Target, the polymerase nucleotidyl transferase domain-containing protein from Sphingobium: MVAEAEAINADATMIHTITLLAAFGSYLTDKEVLGDLDVAIQFKPRWTPENFDALKRQFAIDHPMPPSTRRDYFGRMFWPETKLRRRIKVGRGISLHDFSELEILGCPYRVVF

Starting minibinder: QKRSAASFNNLAEAKRAMKEVWSRFKENRFNLTREKAEEIVREVAKKYGFEDDEDVQAMFRQMITDFLREIEAERRRAQ

All structures and binding effects here are model predictions, and experiments might show something different.

## Variant 1

With N9I+K15M, computed binding went down. The binder's loop residue Asn9 had made backbone hydrogen bonds with the target's Phe99 and Ser100. Ile9 only packed against target Gln42 and Ser100, and nearby Leu11 lost its backbone bond to target Asp98. Met15, in helix 1, touched target Phe78 as lysine had. The branched isoleucine may have distorted the loop, though neither edit was tested alone.

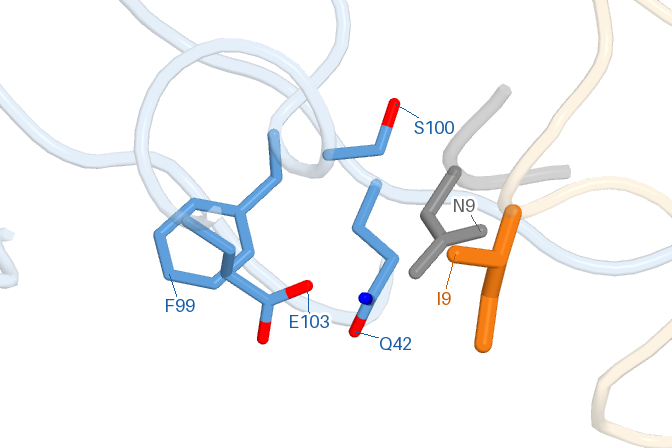
N9I near target Gln42, Phe99 and Ser100, with the old side chain gray, the new one orange and target residues blue. The close-ups each come from a single predicted structure, whose polar contacts are dashed; the description keeps to bonds found in a majority of the models.

## Variant 2

D52E+M59Y left computed binding about level. In helix 3, Tyr59 kept methionine's contacts with the target's Phe52, Met77 and Phe78, reached Trp47 and hydrogen-bonded to Glu81. The binder's loop position 52 had no stable contact either way. The added contacts brought no clear benefit, and the starting design remained the running best.

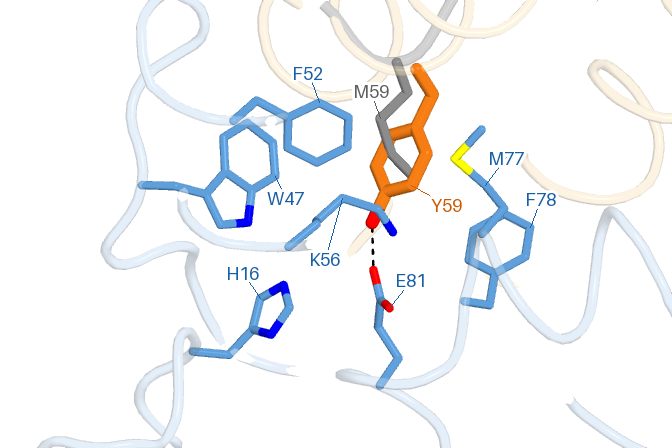
M59Y among target Trp47, Phe52, Met77, Phe78 and Glu81.

## Variant 3

A12R+K15F+K19I sent computed binding sharply down, and the binder shifted on the target. In helix 1, Arg12 lacked alanine's backbone bond to target Asp98, Phe15 met target Phe74 instead of Phe78, and Ile19 stayed on Phe74. The binder's Phe8 also left target Phe43, Trp47 and Glu81. The larger side chains at 12 and 15 may not have fitted the original pose.

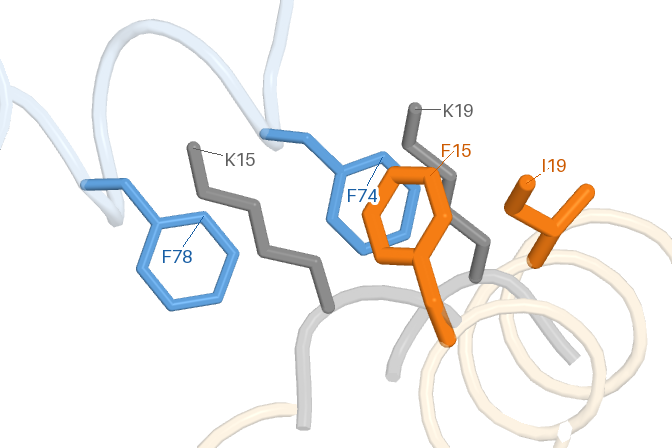
K15F and K19I beside target Phe74 and Phe78.

## Variant 4

Computed binding fell with E13A+K15I+Q62L. Binder position 13 made no lasting contact before or after, and Ile15 stayed against target Phe78. Leu62, in helix 3, kept glutamine's contacts with target Phe52, Asp53 and Met77 and added Lys56. A hydrocarbon side chain may suit those charged neighbors poorly, but the contacts did not clearly explain the decline.

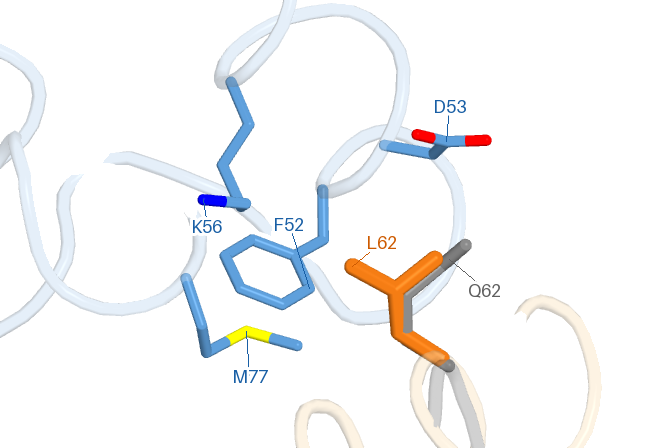
Q62L with target Phe52, Asp53, Lys56 and Met77.

## Variant 5

D55Y+M59K raised computed binding and became the running best. In helix 3, Tyr55 replaced a carboxylate with a ring against the target's Pro45 and Trp47, plausibly a better match for those nonpolar surfaces. Lys59 preserved the packing on target Phe52, Met77 and Phe78, while adding a salt bridge to Glu81 and a hydrogen bond to the Met77 backbone. Lysine can do both because its long hydrocarbon stem ends in a positive charge. Either edit could have supplied the gain.

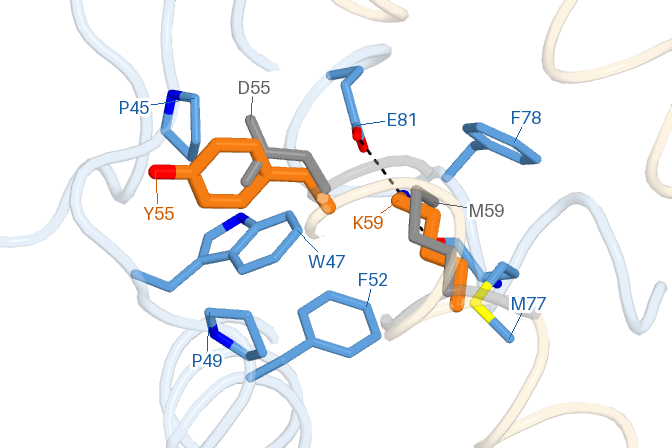
D55Y and M59K with target Pro45, Trp47, Phe52, Met77, Phe78 and Glu81.

## Variant 6

F30L+E54P made little difference to computed binding and was not kept. The binder's loop position 30 stayed off the target. In helix 3, Pro54 only grazed target Pro49, where glutamate had packed, while the binder's Phe8 gained a backbone bond to target Phe43. Position 54 appeared to contribute little.

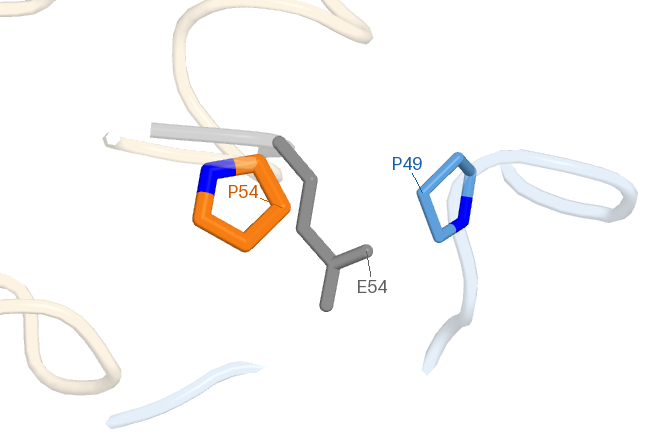
E54P next to target Pro49.

## Variant 7

Computed binding held steady with K19I+E54L, so the running best stood. Ile19 rested on target Phe74 and Leu54 on target Pro49, just as the charged residues had, and the binder's Met18 also reached Phe74. The stems of lysine and glutamate may already have provided enough nonpolar surface. The result also suggested that K19I alone had not caused the drop in variant 3.

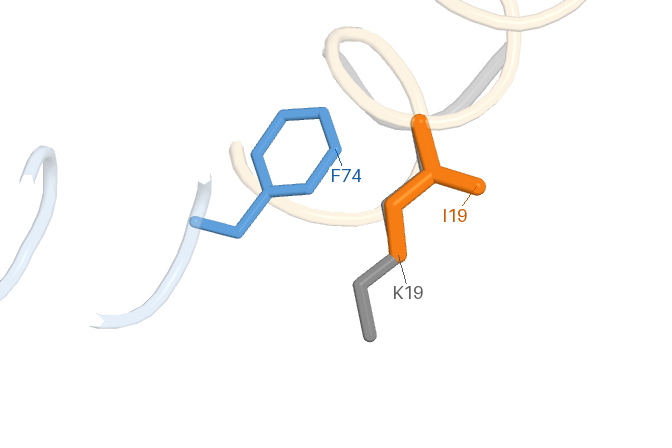
K19I against target Phe74.

## Variant 8

L11Y+R61F produced no clear change in computed binding and was set aside. At the start of helix 1, Tyr11 retained leucine's packing on target Phe78 and Glu81 and its backbone bond to Asp98, and extended to Arg85. In helix 3, Phe61 lost arginine's marginal contact with target Pro49. Position 11 seemed to have room for a ring without needing one.

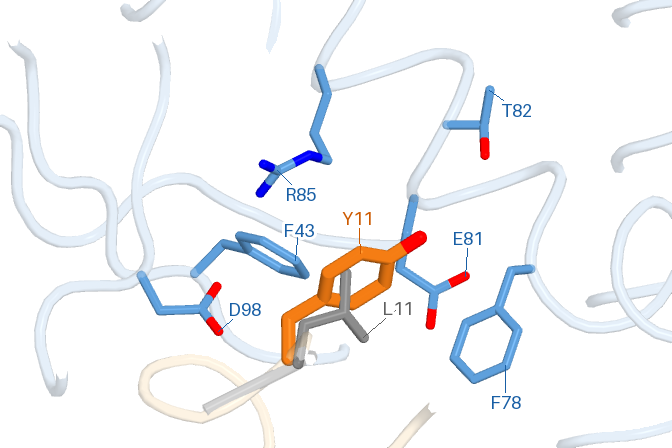
L11Y among target Phe78, Glu81, Arg85 and Asp98.

## Variant 9

After K19L+Y55F, computed binding was essentially unchanged, as was the running best. Leu19 took over lysine's contact with target Phe74, and Phe55 lay against target Pro45 and Trp47 as tyrosine had. In this design, the ring at 55 apparently sufficed without its hydroxyl.

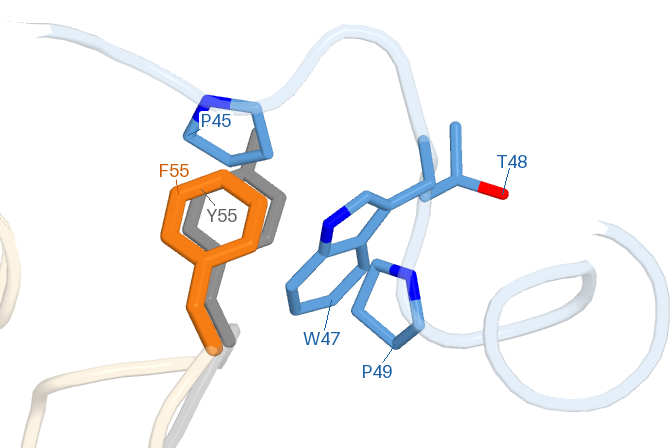
Y55F beside target Pro45 and Trp47.

## Variant 10

Computed binding dropped steeply with K59R+D66N. Arg59 kept the salt bridge to target Glu81 but lost both the packing and the backbone bond with Met77. Further along helix 3, Asn66 scarcely reached target Tyr73, to which aspartate had hydrogen-bonded. The binder's Gln62 also lost target Asp53 and Met77. Arginine's broader tip and asparagine's weaker hydrogen-bond acceptance were both plausible causes.

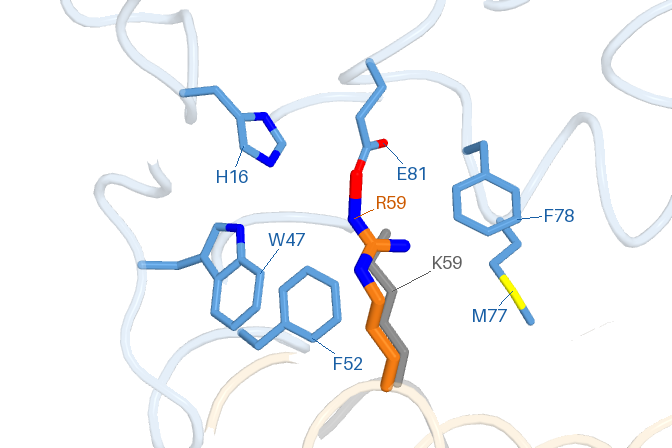
K59R with target Phe52, Met77, Phe78 and Glu81.

## Variant 11

K15I+M63L took computed binding up, and both edits were carried forward. Ile15 put a fully nonpolar side chain on target Phe78. Leu63, in helix 3, kept methionine's contact with target Tyr73 but not Phe74. In the binder's loop, Ser7 gained a hydrogen bond to target Thr19, and Phe8 a backbone bond to Phe43.

In this new running best, Tyr55 also hydrogen-bonded to target His16 and Glu81. Better overall seating may explain the gain. K15I had also been part of the decline in variant 4, so it could not simply take the credit.

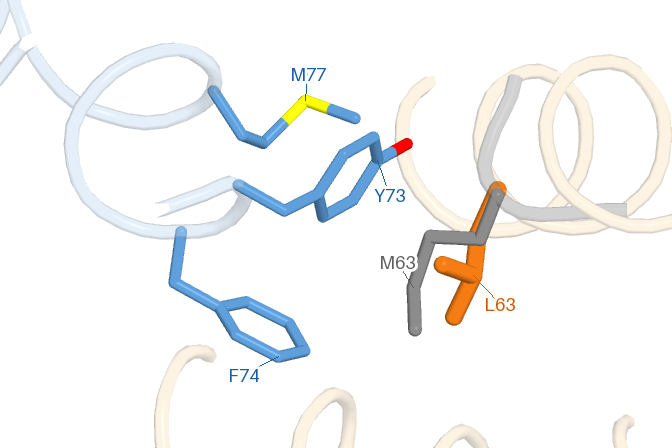
M63L near target Tyr73, Phe74 and Met77.

## Variant 12

M18I+K59F lowered computed binding. In helix 1, the shorter Ile18 held target Phe74 and Phe78 but no longer reached Met77. Phe59 added packing on target Trp47, yet could form neither the Glu81 salt bridge nor the bond to the Met77 backbone. The binder's Ser7 also lost its bond to target Thr19. Extra aromatic surface apparently did not offset these losses.

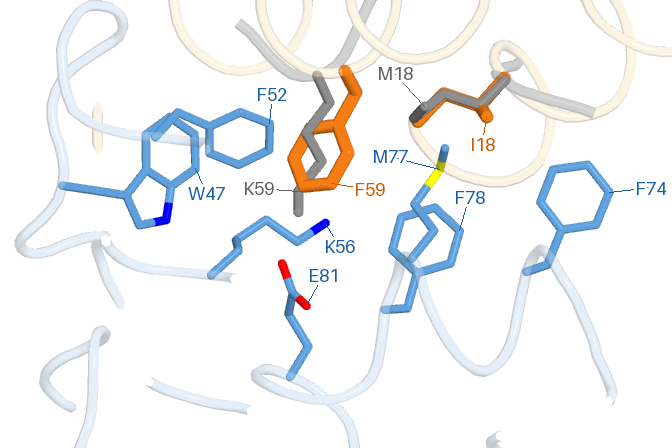
M18I and K59F with target Trp47, Phe74, Met77, Phe78 and Glu81.

## Variant 13

With M18H+Y55E+Q62L, computed binding declined. His18 lost methionine's contact with target Met77. Glu55 stayed on target Pro45 and Trp47 but gave up tyrosine's hydrogen bonds to His16 and Glu81 and its packing on Phe43. Leu62 kept glutamine's contacts, while the binder's loop lost its bonds to target Thr19 and Phe43. Swapping a ring for a negative charge near Glu81 was a plausible cost, though it was not isolated.

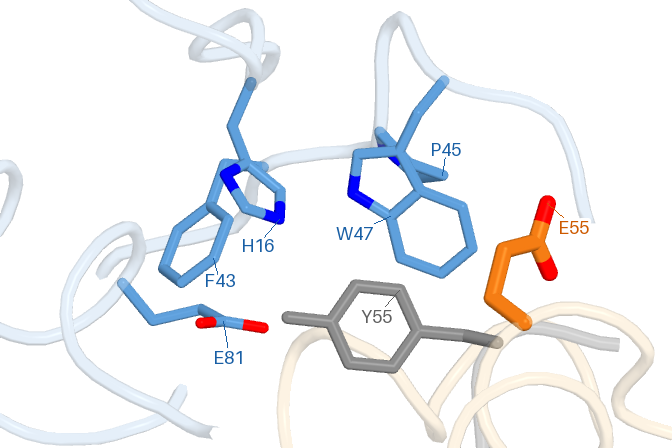
Y55E among target His16, Phe43, Pro45, Trp47 and Glu81.

## Variant 14

N10Y+D66I drove computed binding far down, and the binder could no longer be placed reliably. Its loop residue Asn10 had hydrogen-bonded to target Ser100, and its Asp66 to target Tyr73. Replacing both small polar side chains may have released anchors at opposite ends of the interface, but the uncertain structure could not confirm this.

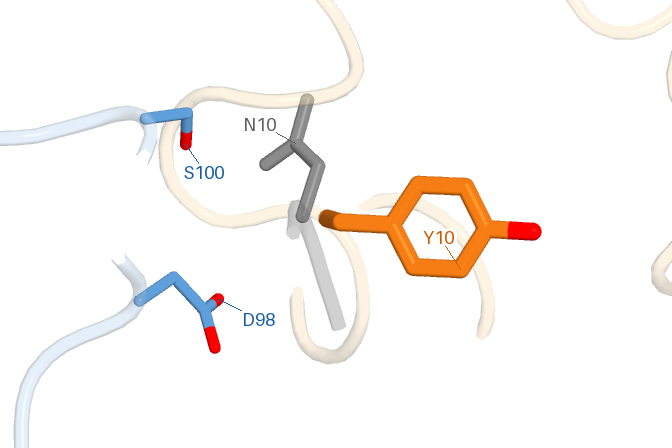
N10Y near target Asp98 and Ser100.

## Variant 15

Computed binding went up with A6D+A14L+A58V, which became the running best. In helix 1, Leu14 reached target Phe78, where alanine had made no stable contact. In helix 3, Val58 added target Phe52 to alanine's contacts with Trp47 and Pro49. The binder's Leu63 regained target Phe74, while Asp6, in the loop, only brushed target Lys44 and Pro45. Filling gaps beside aromatic rings was the likeliest explanation, although the edits were not separated.

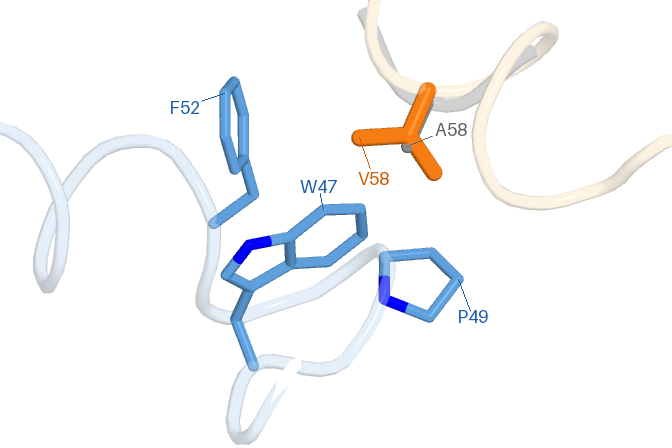
A58V against target Trp47, Pro49 and Phe52.

## Variant 16

N10G+Y55D brought a large fall in computed binding. Without a side chain, Gly10 lost the hydrogen bond to target Ser100. Asp55 still touched target Pro45 and Trp47 but no longer reached His16, Phe43 or Glu81, and the binder's Ser7 lost its bond to target Thr19. A more flexible loop and the missing ring probably both mattered.

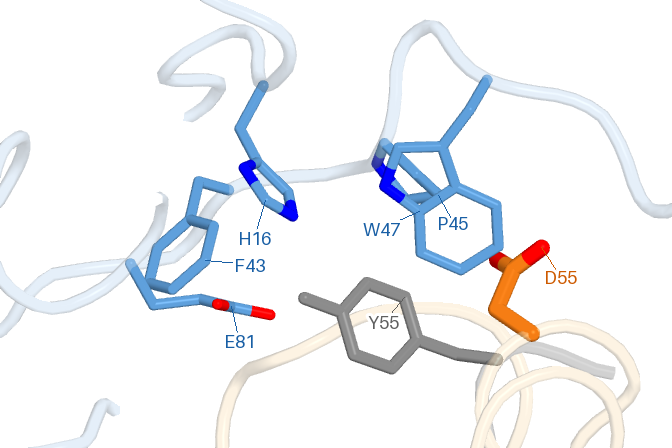
Y55D with target His16, Phe43, Pro45, Trp47 and Glu81.

## Variant 17

S7D+M18I+K19E cut computed binding severely, and the binder moved to a different pose. Asp7 lost serine's contacts with target Thr19 and Gln42. Ile18 and Glu19 both left target Phe74, and Ile18 also left Met77 and Phe78. The binder's Lys59 and Gln62 came away from target Phe52. The added negative charges may have been unfavorable, but the movement obscured each edit's role.

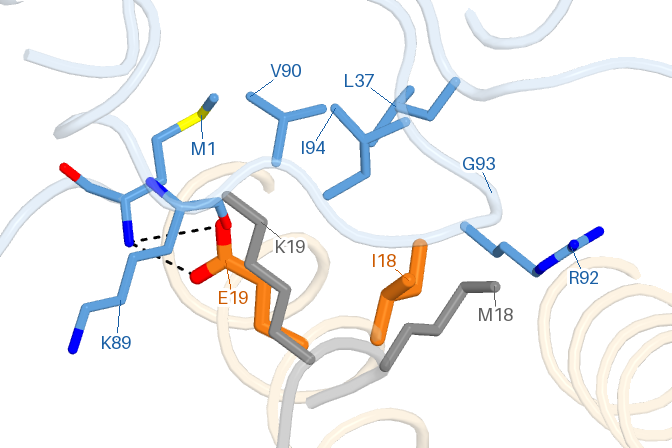
M18I and K19E near target Leu37, Lys89, Val90 and Arg92, with the previous binder superimposed on the variant's pose.

## The final design

Variant 15 was the overall best, carrying A6D+A14L+K15I+D55Y+A58V+M59K+M63L. Its computed binding was far above that of the starting design, and its interface was predicted with confidence.

Final sequence: QKRSADSFNNLAELIRAMKEVWSRFKENRFNLTREKAEEIVREVAKKYGFEDDEYVQVKFRQLITDFLREIEAERRRAQ

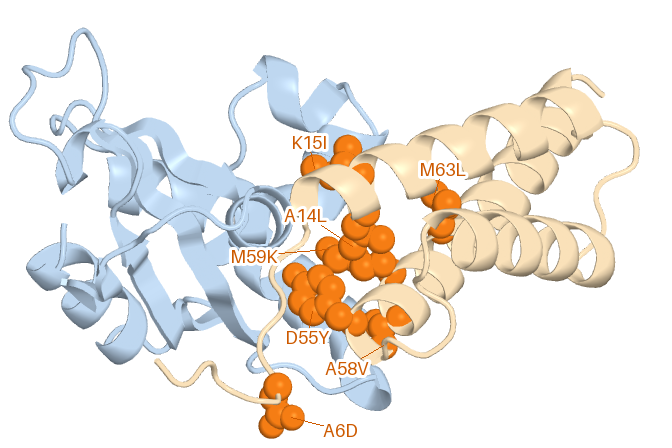
The final complex, with the target pale blue, the binder pale orange and side chains that differ from the start as orange spheres.

## What the predictions favored

The predictions favored nonpolar cover for the target's Phe74, Met77 and Phe78, supplied by the binder's Leu11, Leu14, Ile15, Met18, Trp22 and Leu63. On helix 3, they favored an aromatic ring at 55 and a compact valine at 58 against target Trp47 and its neighbors. Lysine suited position 59, where it combined packing with bonds to target Glu81 and the Met77 backbone.

Polar contacts held the ends. The binder's loop and first helical turn, from Ser7 to Ala12, hydrogen-bonded to target Thr19, Phe43 and Asp98 through Ser100, while its Asp66 bonded to target Tyr73. Binder positions 11, 19, 54 and 61 tolerated substitutions without predicted gain.

Most warnings came from combined edits, so they apply only tentatively to single residues. The predictions argued against replacing the binder's Ser7, Asn9, Asn10, Met18 or Asp66, and against arginine at 12, phenylalanine at 15, an acid at 55, arginine or phenylalanine in place of Lys59, and leucine at 62.